# A nanobody against a DUF1902 domain-containing protein from Bosea sp.

Target sequence: MDSKLALRVFVSHDAANSVWFVVESDIPGLNVEAPSLDALVEAVTDLAPDLIGDNMRDRDRASSEIAISIRHQLTVKPLQAA

Starting nanobody, numbered sequentially along the chain: QVQLQESGGGLVQAGGSLRLSCAVSGIVLSLNKFYWYRQAPGKQRELVAIIYPEGGLNYADSAKGRFTISRDNTKNTVYLQMDNLKPEDTAVYYCNADSGDTEYWGQGTQVTVSS

This is the structural model for those sequences.
Amino acid sequence: MDSKLALRVFVSHDAANSVWFVVESDIPGLNVEAPSLDALVEAVTDLAPDLIGDNMRDRDRASSEIAISIRHQLTVKPLQAA
Amino acid sequence: QVQLQESGGGLVQAGGSLRLSCAVSGIVLSLNKFYWYRQAPGKQRELVAIIYPEGGLNYADSAKGRFTISRDNTKNTVYLQMDNLKPEDTAVYYCNADSGDTEYWGQGTQVTVSS
């Protein structure tokens, strides 16, 4: 049983336009764009409680806090031969 | 006193564009959250877009990809650029600020999109 809900927010950086943005998230209605990761976190922190309450179940679970994981994935090629 | 005054609404054909302005006085743009809401006749008021003090933006699903919120701190003005307008975008559009202890609302500007 879920004792703690962890929600994921996947972000990407558009270097050409100098903007961070939400690509996909477990939170419906979260369509944030920001000039920095800190500004993105501000917007997510402000919006998430309302969006979670409006659109998701388990809001009334036993005073549990909901963790939000903001994730940015990078891809690199290793230089070493196998 | 804080005052918000919307302008730029009007009649436009579907597929067209409008730019709404919200002239702000009495409050600092870069220290406050600003919102655009809209309300069509007989419907509940609906959030369209938010701009945060740090420059973050959020858009409702219905606005994403077509509308852009912005601000010009030197002119104390918040904007909503609306592109590819549809008849369902017809509504009164309101600018709103929440300063923590008081909400401030403009009087609204009518946007009418004809098919």

All structures here were modelled, and every effect on binding is a prediction rather than a measurement.

## CDR1 and CDR2 at the target's helix and strand

The first mutant carried K33Y in the binder's CDR1, where the lysine lay against D46 of a target helix and formed a salt bridge with it. The variant was predicted to bind worse and was dropped. Its model gave no reliable placement for the tyrosine. The likely cost was the charge pair, which a neutral ring cannot supply.

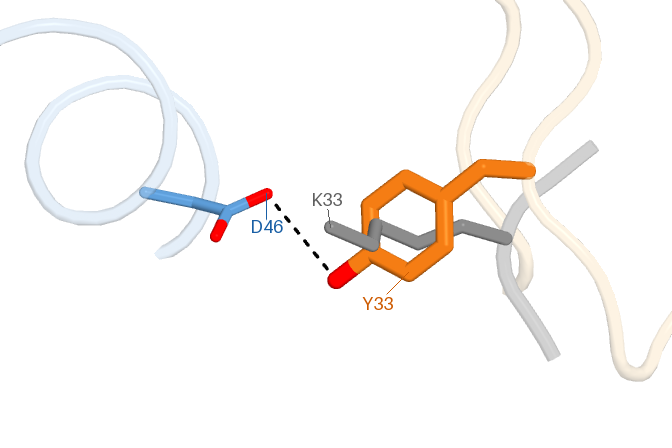
K33Y beside target D46, with the old side chain in gray, the new one in orange and the target in blue. Here and below, any dashes link polar atoms that lie close in one sampled model; the description keeps to bonds found in a majority of the models.

The binder's G56, in CDR2, only grazed target E33, A34, P35 and A39. With G56N introduced, predicted affinity fell, and the starting design remained the current lead. The asparagine's position was too uncertain to assign contacts, but a side chain of that size may have crowded this close approach to the target.

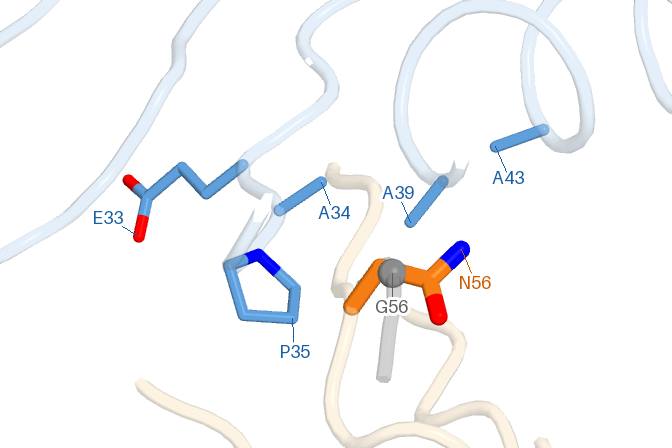
G56N with target E33, A34, P35, A39 and A43.

N58G removed a CDR2 side chain that hydrogen-bonded to the backbone of target N31 and V32 and rested against both residues and target L47. The mutation was predicted to benefit binding, and this mutant became the current lead. Glycine hardly reached those residues, but binder L57 now leaned on target E33, and binder Y59 gained a backbone-to-backbone hydrogen bond with target N31. Removing the amide apparently let CDR2 pair more closely with the target strand.

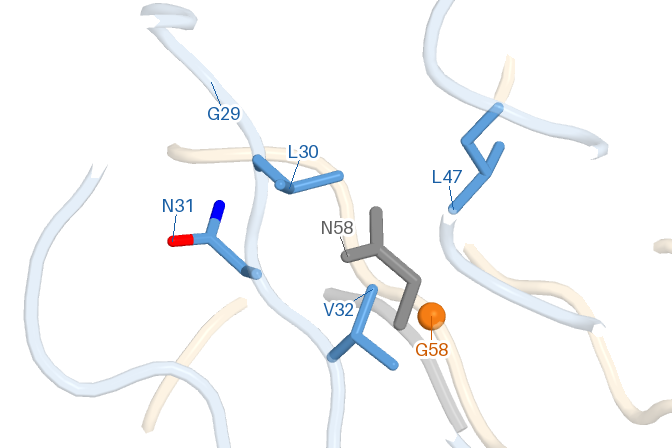
N58G with target G29, L30, N31, V32 and L47.

K33G, made on this new lead, took away the binder lysine that paired with target D46. Once it was introduced, the nanobody became a far weaker binder in the prediction, and the mutation was discarded. No dependable arrangement emerged for the glycine. Since both a large and a minimal neutral residue had fared poorly, the positive charge was probably what mattered, although glycine may also have loosened CDR1.

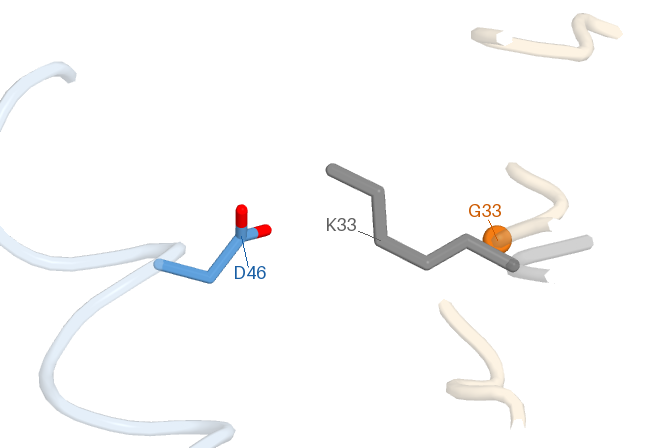
K33G opposite target D46.

## Position 52 and the CDR2 turn

The binder's Y52 lay across E42, A43 and D46 of the target helix and hydrogen-bonded to D46. The prediction for Y52I placed it far below the current lead. The model left the new side chain's contacts unsettled. Isoleucine is shorter, branches near the backbone and has no side-chain donor, so it probably replaced neither the ring's broad surface nor its hydrogen bond.

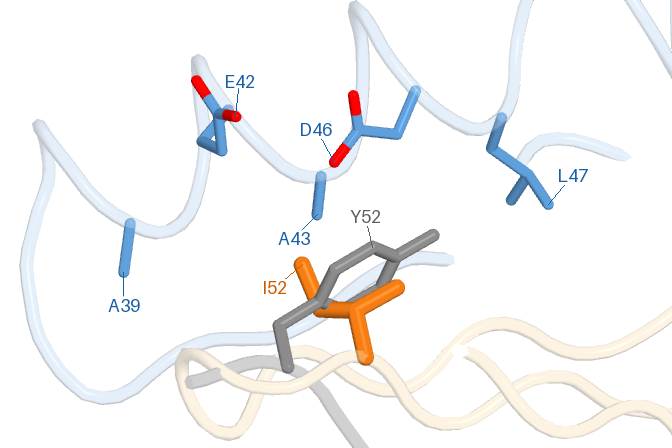
Y52I with target A39, E42, A43, D46 and L47.

Y52N exchanged the same helix-covering tyrosine for a small amide. Were the binder to take it on, the expected result would be a large loss of binding, so tyrosine stayed. The asparagine merely brushed target A39, E42, A43 and D46. New contacts from binder L47 to target L47 and from binder I50 to target D46 did not compensate. A hydrogen-bond donor seemed to be of little use without the reach of a ring.

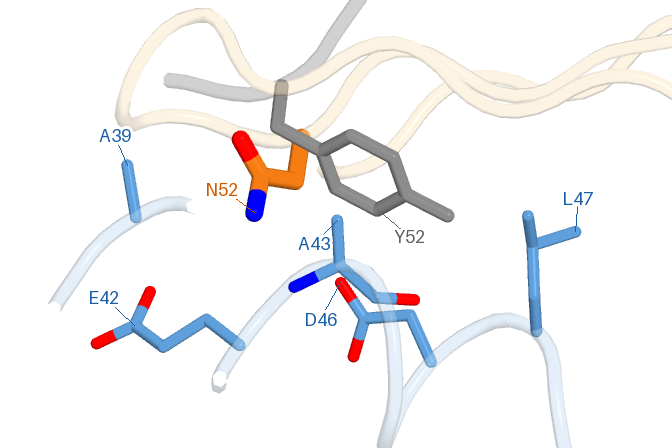
Y52N with target A39, E42, A43, D46 and L47.

G55W put the largest side chain on a CDR2 glycine that had only skimmed target A34 and P35. This variant was set aside, as it was computed to bind worse. The tryptophan did settle against target P35, and binder E54 no longer sat near the like charge of target E42. Both changes looked favorable, so the contacts did not explain the result. The turn may have needed a backbone shape that glycine adopts more easily.

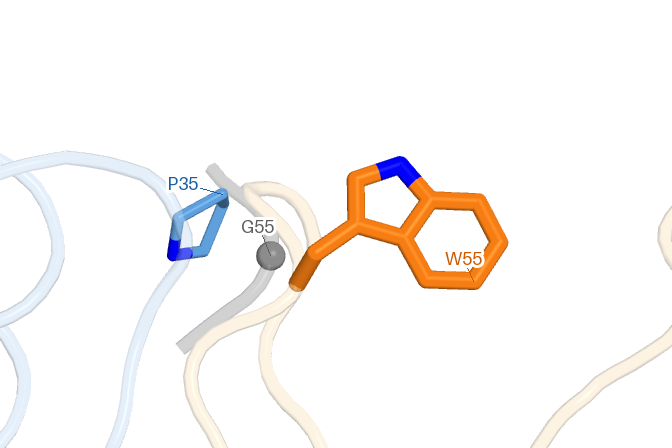
G55W beside target P35.

The binder's L57 shared a backbone hydrogen bond with target E33 and laid its side chain against that residue. With L57S introduced, modelled affinity declined, and leucine was retained. Serine kept the backbone bond but lost the side-chain contact, while binder Y59 came to rest on target E33. Glutamate has a nonpolar stem beneath its charge, and serine was probably too short to cover it.

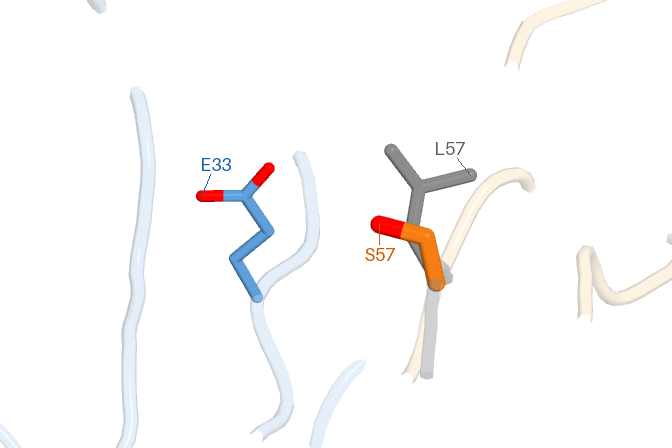
L57S beside target E33.

Y52W enlarged the binder ring that covered target E42, A43 and D46 and hydrogen-bonded to D46. Applied to the current lead, it was predicted to be beneficial, and it was carried forward alongside N58G. Tryptophan preserved the hydrogen bond and the contacts with target A43 and D46, while trading target E42 for V32 and L47. The indole likely suited the site because it could cover hydrophobic surface and still offer an NH group to the aspartate.

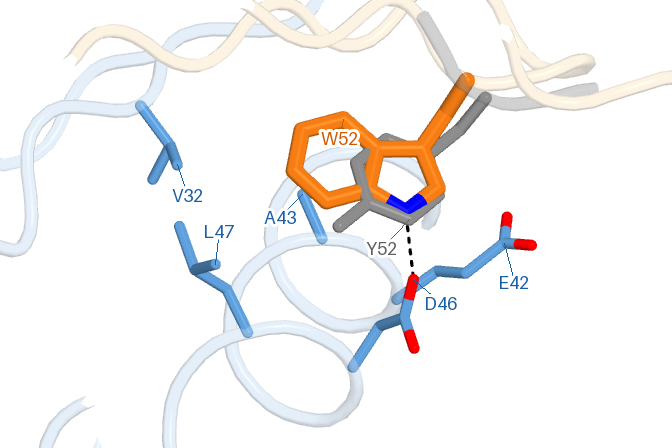
Y52W with target V32, E42, A43, D46 and L47.

W52L then replaced that indole, which touched target V32, A43, D46 and L47, with an aliphatic side chain. The nanobody became a much weaker binder by prediction, and tryptophan was kept. Leucine reached only target A43 and D46 and made no hydrogen bond. Together, the mutants at position 52 suggested a need for both a broad ring and a donor, since only tyrosine and tryptophan offered the two together.

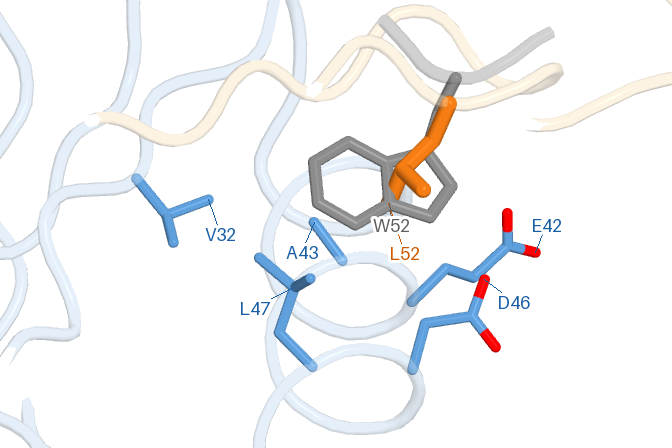
W52L with target V32, E42, A43, D46 and L47.

## CDR2 along the target strand

In the current lead, binder G58 made only faint contact with target N31 and V32. Modelling placed G58F above that design, and it became the new lead. The phenyl ring lay against target V32 and L47, while binder I50 lost its contact with target L47 and binder W52 lost its contact with target V32. The ring appeared to take over this hydrophobic patch between strand and helix. Unlike the original asparagine, it did so with the neighboring strand contacts intact.

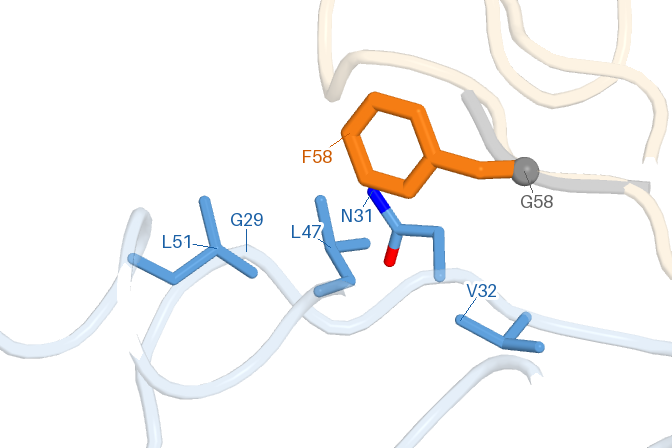
G58F with target G29, N31, V32, L47 and L51.

G56A added a methyl group to the binder glycine that passed lightly over target E33, A34 and P35. Adopting it would be expected to leave binding about the same, and the current lead kept its glycine. Alanine made contact with target A34, to no clear benefit. Given the earlier asparagine mutant, the site seemed to tolerate a very small side chain without rewarding it.

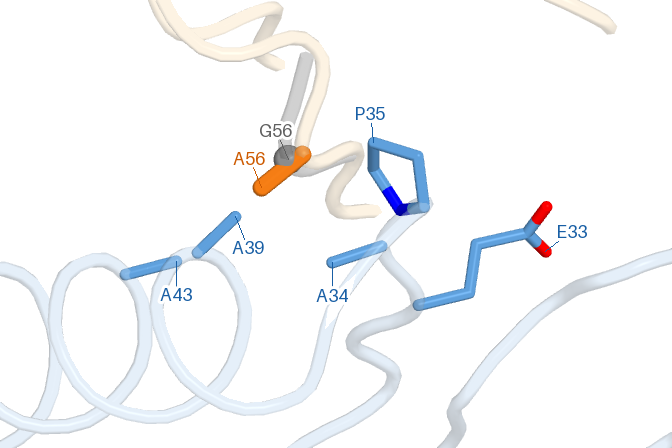
G56A with target E33, A34, P35, A39 and A43.

L57F placed a ring where the binder's leucine met target E33 through both backbone and side chain. The variant was predicted to bind far worse and was not kept. Phenylalanine retained both interactions, so the contacts alone could not account for the drop. With serine also disfavored, leucine may have had the size and shape best suited to this spot.

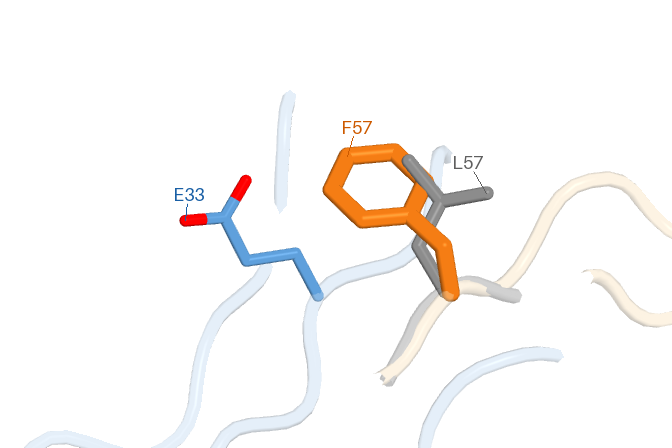
L57F beside target E33.

F58L made the binder's contact with target V32 and L47 aliphatic instead of aromatic. With this mutation, computed affinity fell sharply, and the current lead stood. Leucine touched the same two residues, and binder W52 and E54 gained contacts with target E42 and A39, respectively. Nothing in those contacts explained so large a loss. Possibly a flat ring fitted the patch in a way that a branched chain could not.

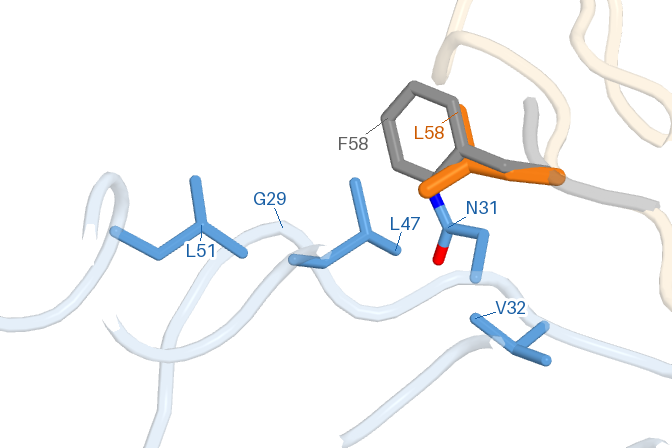
F58L with target G29, N31, V32, L47 and L51.

F58V put a shorter hydrophobic residue in place of the binder ring on target V32 and L47. It was predicted to be strongly detrimental and was rejected. The valine could not be placed with confidence. Like the leucine result, this implied that hydrophobicity alone was insufficient at position 58.

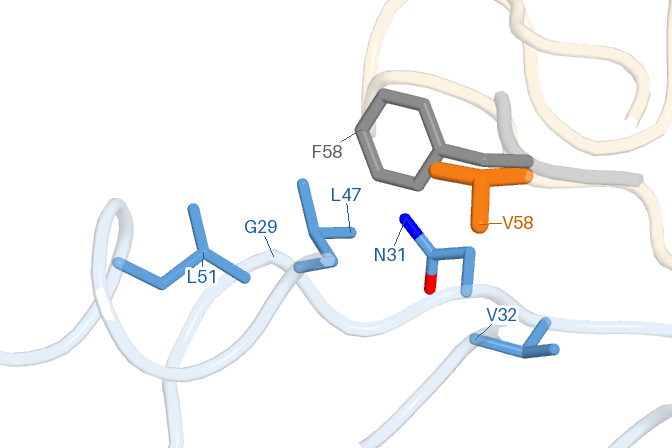
F58V with target G29, N31, V32, L47 and L51.

F58N swapped the ring on target V32 and L47 for the binder's original asparagine, now in the presence of W52. The nanobody became a weaker binder in the model, so phenylalanine remained. The amide hydrogen-bonded to the backbone of target G29, N31 and V32 and touched target N31, V32 and L47, and binder I50 regained target L47. However, binder L57 lost its side-chain contact with target E33, and binder Y59 lost its backbone-to-backbone bond with target N31. This mirrored N58G and supported the idea that asparagine made its own bonds at its neighbors' expense.

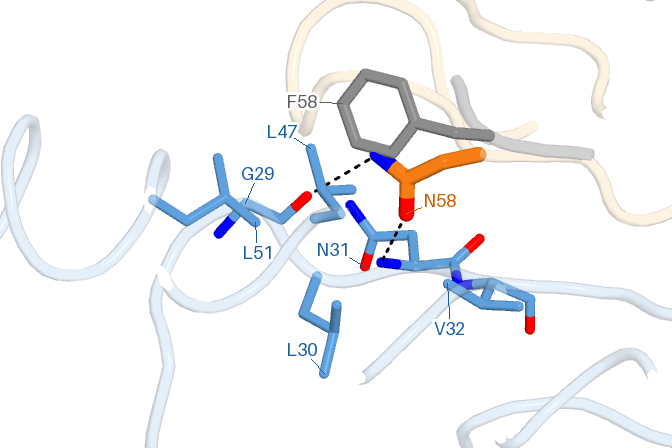
F58N with target G29, L30, N31, V32, L47 and L51.

The binder's Y59 was tied to target N31 by hydrogen bonds involving the backbone. The prediction for Y59D fell below the current lead, and tyrosine was retained. Those bonds survived, and binder F58 gained a contact with target N31, so the contacts offered no clear cause. A new negative charge in the vicinity of target E33 may have been unfavorable, or tyrosine may have better supported the binder's strand.

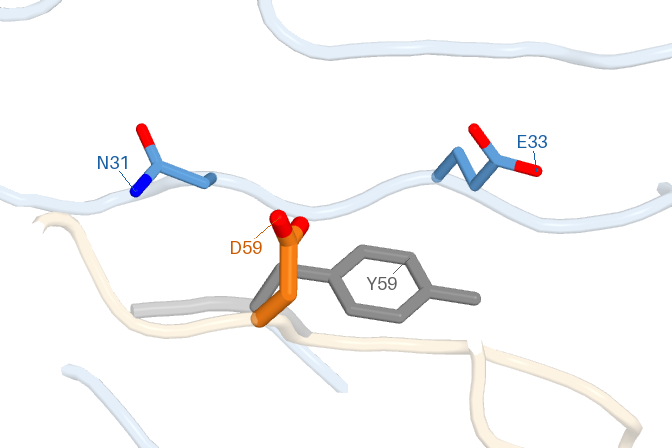
Y59D with target N31 and E33.

F58Q substituted a longer amide for the binder's phenyl ring on target V32 and L47. Taking it on would mean a predicted loss of binding, and the current lead was unchanged. Glutamine hydrogen-bonded to the backbone of target G29, N31 and V32 and lay against target N31, V32 and L47, without costing its neighbors any contacts. Such bonds may explain why the amides lost less than leucine or valine, but they apparently did not match the ring's fit.

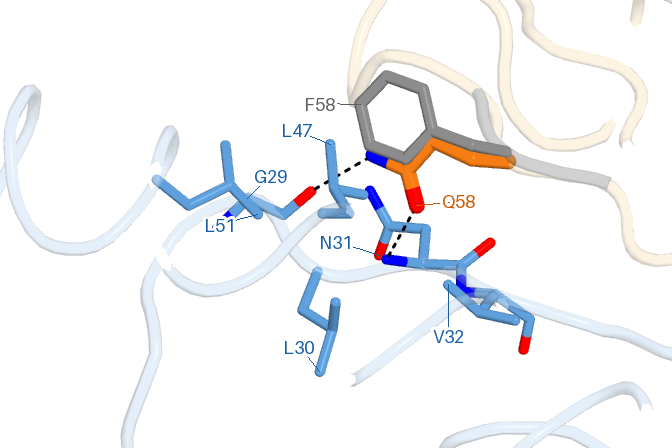
F58Q with target G29, L30, N31, V32, L47 and L51.

## What the target wants from a binder

The best design differed from the start by Y52W and N58F, the latter reached by way of glycine. It was predicted to bind far better than the starting nanobody, and its interface was modelled with confidence.

Final sequence: QVQLQESGGGLVQAGGSLRLSCAVSGIVLSLNKFYWYRQAPGKQRELVAIIWPEGGLFYADSAKGRFTISRDNTKNTVYLQMDNLKPEDTAVYYCNADSGDTEYWGQGTQVTVSS

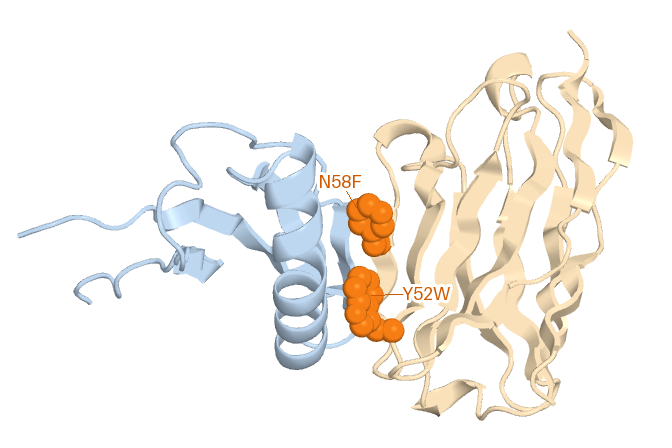
The final complex, with the target in pale blue, the binder in pale orange and the changed side chains, W52 and F58, as orange spheres.

The predictions favored two aromatic side chains and one positive charge. Binder position 52 did best with tryptophan, which covered target A43, D46 and L47 and hydrogen-bonded to D46. Position 58 did best with phenylalanine on target V32 and L47, and position 33 with a lysine forming a salt bridge to target D46.

Along the target strand, the models favored keeping binder L57 and Y59, whose backbones paired with target E33 and N31. The binder's framework residues D61 and K64 also touched target N31, while binder E54 remained close to the like charge of target E42. None of those three was mutated, so their contributions were untested.

The predictions argued against removing the charge at binder position 33, using aliphatic or amide side chains at 52 or 58, and introducing serine or phenylalanine at 57 or aspartate at 59. They also favored keeping the CDR2 turn small, with glycine at 55 and glycine or alanine at 56.